Engineer: The target is bacterial 7,8-dihydroneopterin aldolase, an enzyme of folate synthesis. Its sequence is: MAIDKITLKNMKFFAYHGVYEKERLEGQNFFIDVEMYLDLRKPGVTDNLEDTINYSDVYKLVQKITQGNSFKLIEKLAESISGEILSTFTRIETVKVRVRKPQAPIGGVLDWAEVEVERSAHGA

The starting design is an 89-residue minibinder: QLSPRAQQIMRRLAQLRENLKQIKANIRRAQALLKLLLERLEAAAGDPAEEARIQAHIAMIRQRLAFLGQYQEETKNEYAELERELAAQ

Co-folded model of the target and the binder:
């Protein structure tokens, strides 16, 4: 498993995920981290953009999934993001995705609800 | 039997089929909301503050529909490209 990683941290997107109808109609902000594990030695030597993962492409993919869907659970959002990243960027060995929902309707006071998933590429 | 690239393509195609299913459902949901908002806008006639709020919400849903339409077209295009590549394997 690769030790090196690229992180996109605290990406903010307005979207319509949630179990409750009010959430799905009114929307809210979601905050997403993505950690992508791969060997970064080659781009570190060559200084060539084509030897690394283009993080603008990752950002656009995450935005597309997050804003293009209305899931009930942020677990499903995190699963979808990780699957799309692994399928699109085949050099990535492992991805971690965190999704934060600051306005979780749990009847109490907290800063956010967060799910974190870790998924690895198939062994092929 | 299948090459590693063919296996990758088949996995991506399965993802894209699921994505297209979800996009279609999300378009239908956004269209239903738009219809509801248009009805509420008509009912709010004579209340400028409420009309403005509903019009802003309608604008957001129209932007969402445009985004979903583009996402759908891009997803269909990727699917077609990968089908052609798989057939060439």
């Amino acid at each position: 498993m690769a030790i090196d990683k690229i992180t996109l941290k605290n990406m903010k997107f307005f979207a319509y995920h949630g179990v409750y109808e009010k959430e799905r109609l009114e929307g809210q902000n979601f905050f997403i981290d993505v950690e992508m594990y791969l060997d970064l030695r080659k781009p570190g030597v060559t200084d060539n953009l084509e030897d690394t993962i283009n993080y603008s492409d990752v950002y656009k993919l995450v935005q597309k999934i997050t804003q293009g869907n209305s899931f009930k659970l942020i677990e499903k959002l995190a699963e979808s993001i990780s699957g799309e990243i692994l399928s699109t960027f085949t050099r990535i060995e492992t991805v971690k995705v965190r999704v934060r929902k600051p306005q979780a309707p749990i009847g109490g006071v907290l800063d956010w609800a967060e799910v974190e998933v870790e998924r690895s590429a198939h062994g092929a | 039997q299948l090459s590693p690239r063919a296996q990758q393509i088949m996995r991506r195609l399965a993802q894209l089929r699921e994505n297209l299913k979800q996009i279609k459902a999300n378009i239908r949901r956004a269209q239903a909301l738009l219809k509801l908002l248009l009805e509420r806008l008509e009912a709010a006639a004579g209340d400028p503050a409420e009309e403005a709020r509903i019009q802003a919400h309608i604008a957001m849903i129209r932007q969402r529909l445009a985004f979903l339409g583009q996402y759908q077209e891009e997803t269909k295009n990727e699917y077609a490209e990968l089908e052609r590549e798989l057939a060439a394997q």

What is the site like?

Analyst: It spans the target's strand residues K12, F14 and N29, helical residues R24, L25, Q63, K64, Q67 and G68, and loop residues Y16, E26, G27, N69 and S70. All structures and shifts in binding here are computed, not measured.

Engineer: Call the best design so far the parent. What do R to L at position 11, R to Y at position 12 and M to I at position 60 together do to affinity?

Analyst: They lower predicted affinity. The binder's first helix trades two positive charges for hydrophobic groups, and its second gains a branched side chain. Neither parent nor candidate can be placed reliably on the target, so contacts offer no explanation.

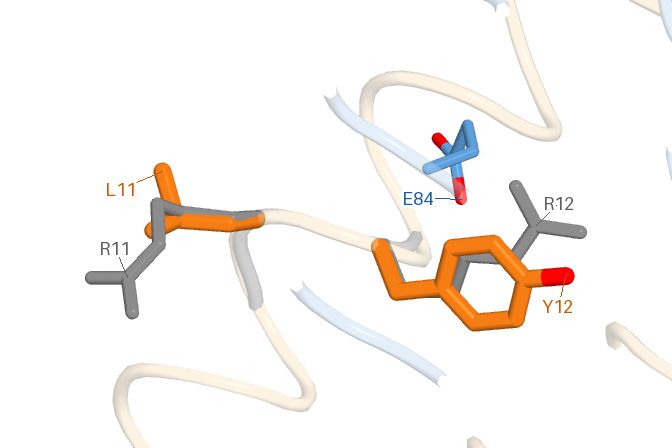
R to L at position 11 and R to Y at position 12 near target E84, parent overlaid on the candidate's pose, with old side chains gray, new ones orange and target residues blue. These views use one predicted model apiece and draw its polar contacts as dashes; the text follows the consensus of the predictions, so the two can differ.

Engineer: What does M to E at position 60 do on its own?

Analyst: It leaves predicted affinity about the same. An acid replaces a flexible hydrophobic side chain, but the docking stays uncertain, and the start remains the parent.

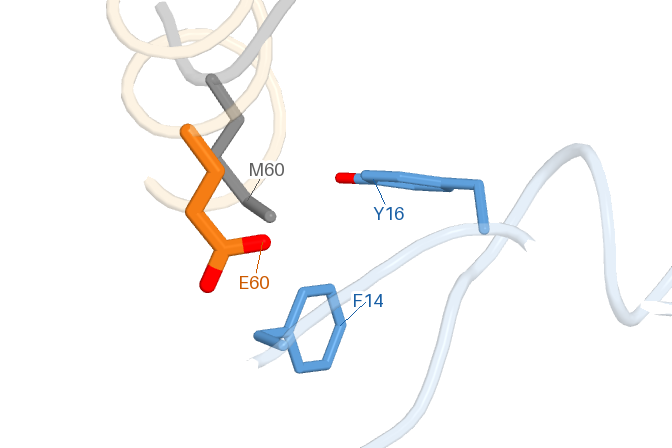
M to E at position 60, with target F14 and Y16.

Engineer: If built, would a candidate with Y to D at position 71 beat the parent?

Analyst: Probably not; it is predicted to fall short. Losing a broad aromatic ring from the second helix may cost packing surface, though there is no dependable pose to confirm that.

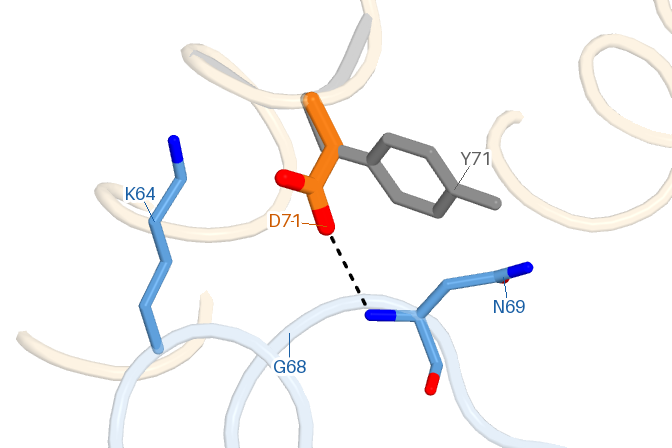
Y to D at position 71 near target K64, G68 and N69, parent overlaid on the candidate's pose.

Engineer: What's the binding verdict on Q to H at position 22?

Analyst: Indifferent: no real difference is predicted. This first-helix position stays polar, the binder's placement stays unresolved, and the change is left behind.

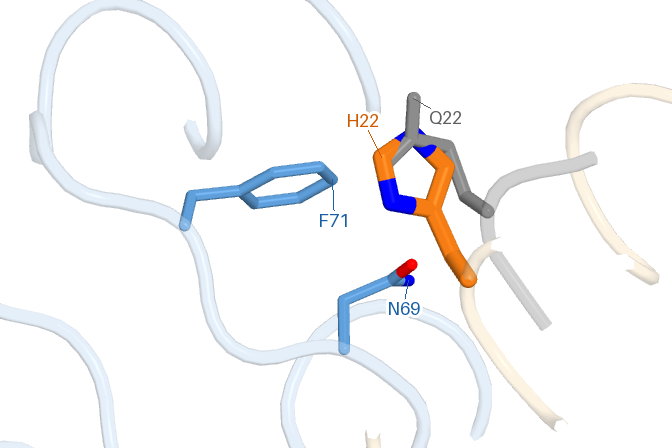
Q to H at position 22, with target N69 and F71.

Engineer: Does Y to H at position 71 make a stronger binder or a weaker one?

Analyst: A weaker one, as modelled, again without a clear pose. Histidine keeps a ring but is smaller and more polar. Since aspartate also falls short, tyrosine's larger surface may matter here.

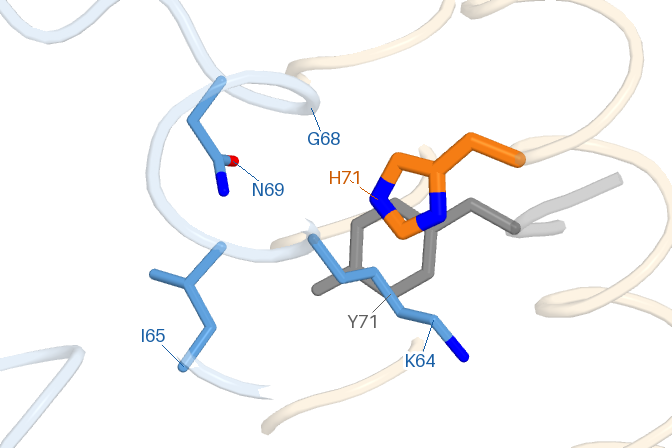
Y to H at position 71, with target K64, I65, G68 and N69.

Engineer: With N to D at position 26, does the binder hold on any differently?

Analyst: Yes, its predicted hold weakens. The first-helix side chain keeps its shape but gains a negative charge and loses its hydrogen bond donor. Either could matter; the docking is too uncertain to say.

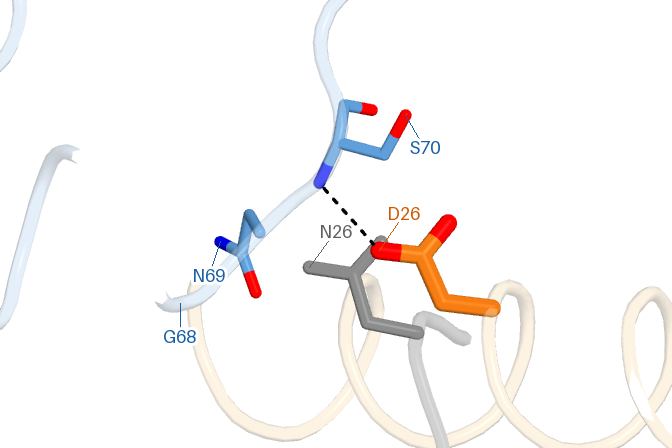
N to D at position 26, with target G68, N69 and S70.

Engineer: What does L to F at position 37 do to affinity?

Analyst: It raises predicted affinity, and this candidate becomes the parent. The binder now has a credible pose. Yet its new ring, on the first helix, only grazes target L25, so direct contact hardly explains the gain.

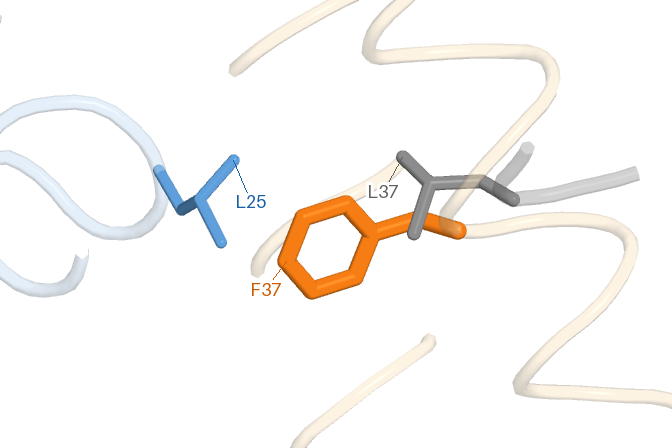
L to F at position 37, with target L25.

Engineer: How does affinity respond to R to Q at position 64, L to Y at position 68 and Y to V at position 71 together?

Analyst: It is predicted to drop sharply. In the parent's second helix, R64 lies against target Y16 and hydrogen bonds to the backbone of target Q67 and N69. Binder L68 and Y71 both cover target G68, with Y71 also meeting target K64. Glycine leaves the backbone exposed for close packing, which these changes may spoil. The candidate has no reliable pose, and no single change can be blamed.

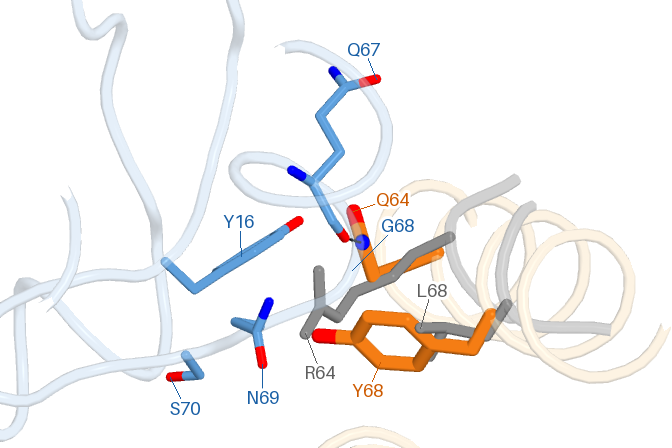
R to Q at position 64 and L to Y at position 68, with target Y16 and Q67 through S70.

Engineer: Would a candidate with L to E at position 33 outdo the parent?

Analyst: Probably not; predicted binding is weaker. Binder L33, on the first helix, nestles against target Y16 and L25, whereas glutamate only brushes L25. Binder H57 also loses contact with target E26, and binder R64 its bond to the backbone of target Q67. A new hydrogen bond from binder R12 to target S87 apparently cannot compensate.

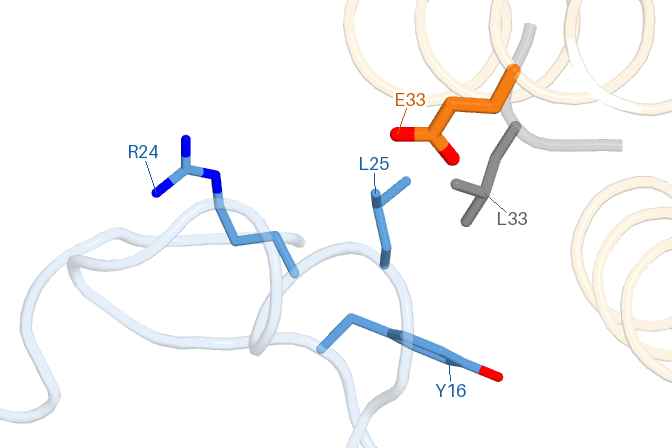
L to E at position 33, with target Y16, R24 and L25.

Engineer: What's the verdict on M to E at position 60, now that the parent carries F37?

Analyst: Favorable: stronger predicted binding, and the change is kept. Glutamate rests on target F14 as methionine does, presumably through its carbon stem, and binder R53 gains a salt bridge with target E26. The same change is neutral in the starting design, so its benefit may depend on an already settled pose.

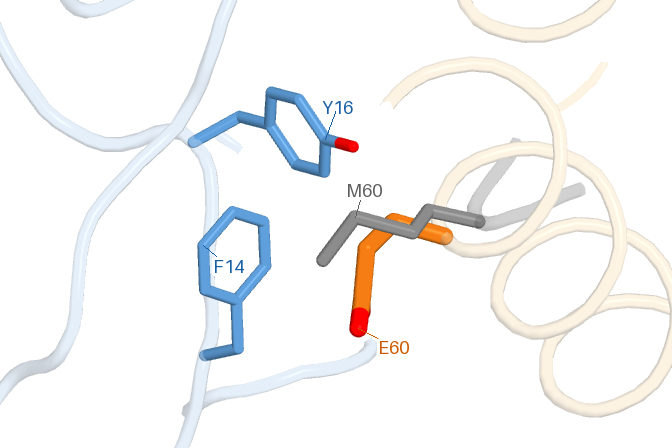
M to E at position 60, with target F14 and Y16.

Engineer: Which describes L to S at position 33, stronger than the parent or weaker?

Analyst: Much weaker, by prediction, with no trustworthy pose. Serine is small and polar, and probably cannot replace leucine's packing against target Y16 and L25. As with glutamate, a polar side chain introduced here alone seems a poor fit for this arrangement.

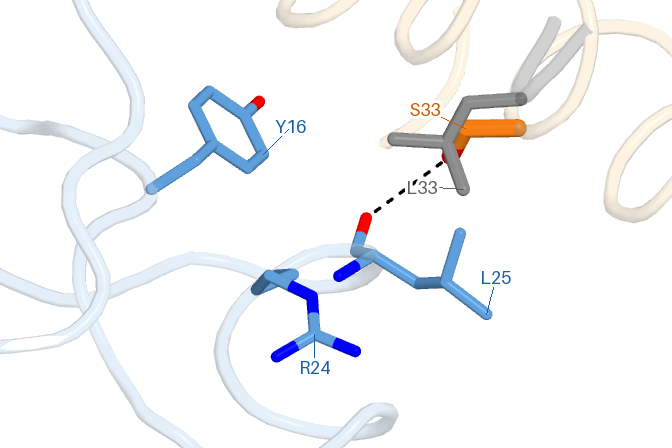
L to S at position 33, with target Y16, R24 and L25.

Engineer: If we swap in F to H at position 67, does the hold differ?

Analyst: Yes, the modelled hold is far weaker. Binder F67, on the second helix, lies across target Q63, K64 and Q67. These have polar tips, but their carbon stems can support a hydrophobic ring. The more polar histidine may suit that surface poorly, and the docking becomes uncertain.

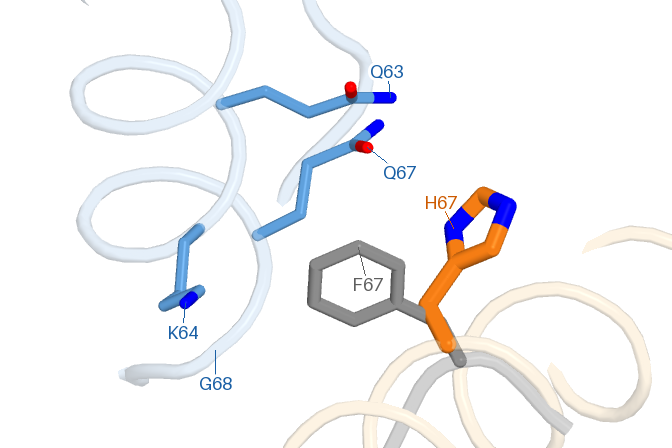
F to H at position 67 near target Q63, K64, Q67 and G68, candidate overlaid on the parent's pose.

Engineer: What do N to Q at position 26, L to D at position 33 and R to H at position 64 together do to affinity?

Analyst: They raise predicted affinity greatly, making this the new parent. The pose shifts. At binder position 26, a hydrogen bond to the backbone of target G68 gives way to packing along G68, N69 and S70. At position 33, leucine's packing on target Y16 and L25 is replaced by an aspartate that touches Y16 and E26 and hydrogen bonds to Y16 and the backbone of G27. Binder H64 keeps arginine's contact with target Y16, adds packing on F14 and Q67, and hydrogen bonds to Q67, where arginine bonds to its backbone.

Binder R29 and A30 also settle against target Y16, and R29 against S70. Meanwhile, binder L36 and F37 leave target L25, and binder Q15 loses a hydrogen bond to target E84. Enclosing Y16 plausibly outweighs those losses, and the shift may be what accommodates a polar residue at position 33, but no one change can take the credit.

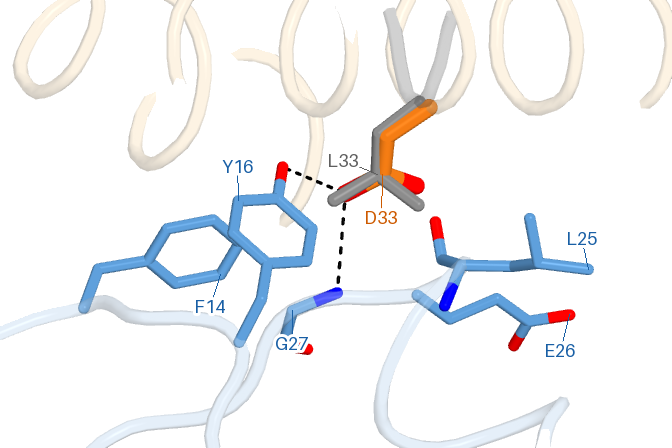
L to D at position 33 near target F14, Y16, L25, E26 and G27, parent overlaid on the candidate's pose.

Engineer: And what does Q to Y at position 22 do?

Analyst: It reduces predicted affinity severely. Binder Q22 only skims target G68 and N69, and with tyrosine there is no convincing pose. A bulky ring may crowd this edge of the site. The smaller histidine is neutral here, although in a design whose docking is already unclear.

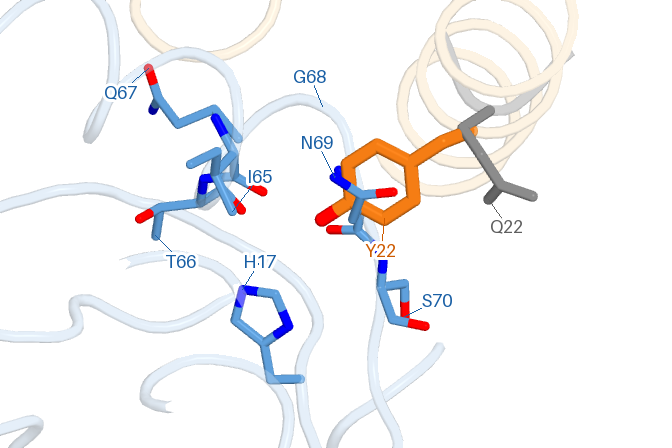
Q to Y at position 22 near target H17 and I65 through S70, candidate overlaid on the parent's pose.

Engineer: Assuming it were built, would a candidate with E to K at position 60 beat the parent?

Analyst: Probably not; it is expected to fall far short. In this parent, binder E60 forms a salt bridge with target K12, hydrogen bonds to N29 and rests on F14. Lysine retains only a glancing contact with F14, and repulsion from K12 is a likely cause. The pose moves: binder R12, Q15 and N19 engage target E84, while binder Q26 leaves target G68 and binder R29 loses target Y16 and R24.

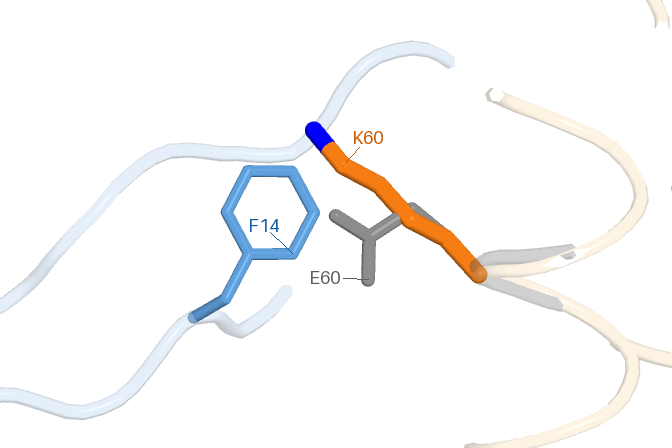
E to K at position 60 near target F14, parent overlaid on the candidate's pose.

Engineer: What's the verdict on combining Q to N at position 26, D to S at position 33 and F to W at position 37?

Analyst: Indifferent: predicted binding is about equal, so the parent stays. Binder N26 packs less widely than glutamine, touching target N69, but bonds to the backbone of G68. Binder S33 preserves the packing and hydrogen bond with target Y16, switching its backbone partner from G27 to L25. Binder W37 still lies on target E26 and adds a bond to its backbone.

Elsewhere, binder R29 gains contacts with target R24 and S70, and binder L36 moves from target E26 to L25. Binder H57 loses target G27, and binder H64 its bond to target Q67. The gains and losses seem to cancel. Serine at position 33 is tolerated in this combination, suggesting that its effect depends on its neighbors and the pose.

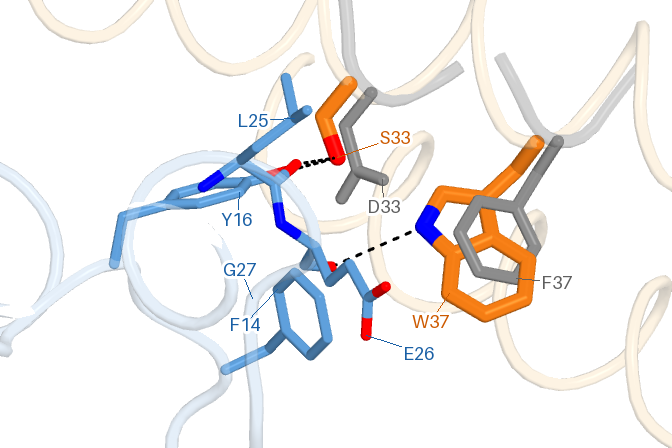
D to S at position 33 and F to W at position 37, with target F14, Y16, L25, E26 and G27.

Engineer: Which design is best overall?

Analyst: The one carrying L to F at position 37, M to E at position 60, N to Q at position 26, L to D at position 33 and R to H at position 64. It is predicted to bind far better than the start, with a confidently modelled interface: QLSPRAQQIMRRLAQLRENLKQIKAQIRRAQADLKLFLERLEAAAGDPAEEARIQAHIAEIRQHLAFLGQYQEETKNEYAELERELAAQ

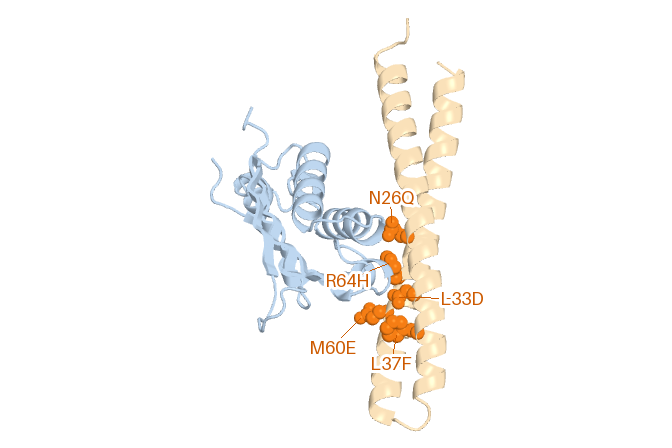
The final complex, target pale blue and binder pale orange, with side chains that differ from the start as orange spheres.

Engineer: So what does this target want from a binder?

Analyst: The predictions favor surrounding target Y16 and F14 with close packing and polar bonds. On the binder's first helix, R29 and A30 meet Y16, alongside a short hydrogen-bonding side chain at position 33. An amide at position 26 follows the target from G68 to S70, while an aromatic at position 37 rests on target E26, which forms a salt bridge with binder R40.

On the second helix, they favor an acid at position 60 facing target K12 and N29, and histidine at position 64 spanning target F14, Y16 and Q67. Binder H57 and I61 also cover F14. Large aromatics at positions 67 and 71 lie against target K64, whose charge pairs with binder E74.

They disfavor a positive charge at position 60, smaller polar residues at 67 or 71, tyrosine at 22 and, at least in the starting design, aspartate at 26. Making position 33 polar on its own is also disfavored: polar residues fare well there only in the shifted designs that also carry H64.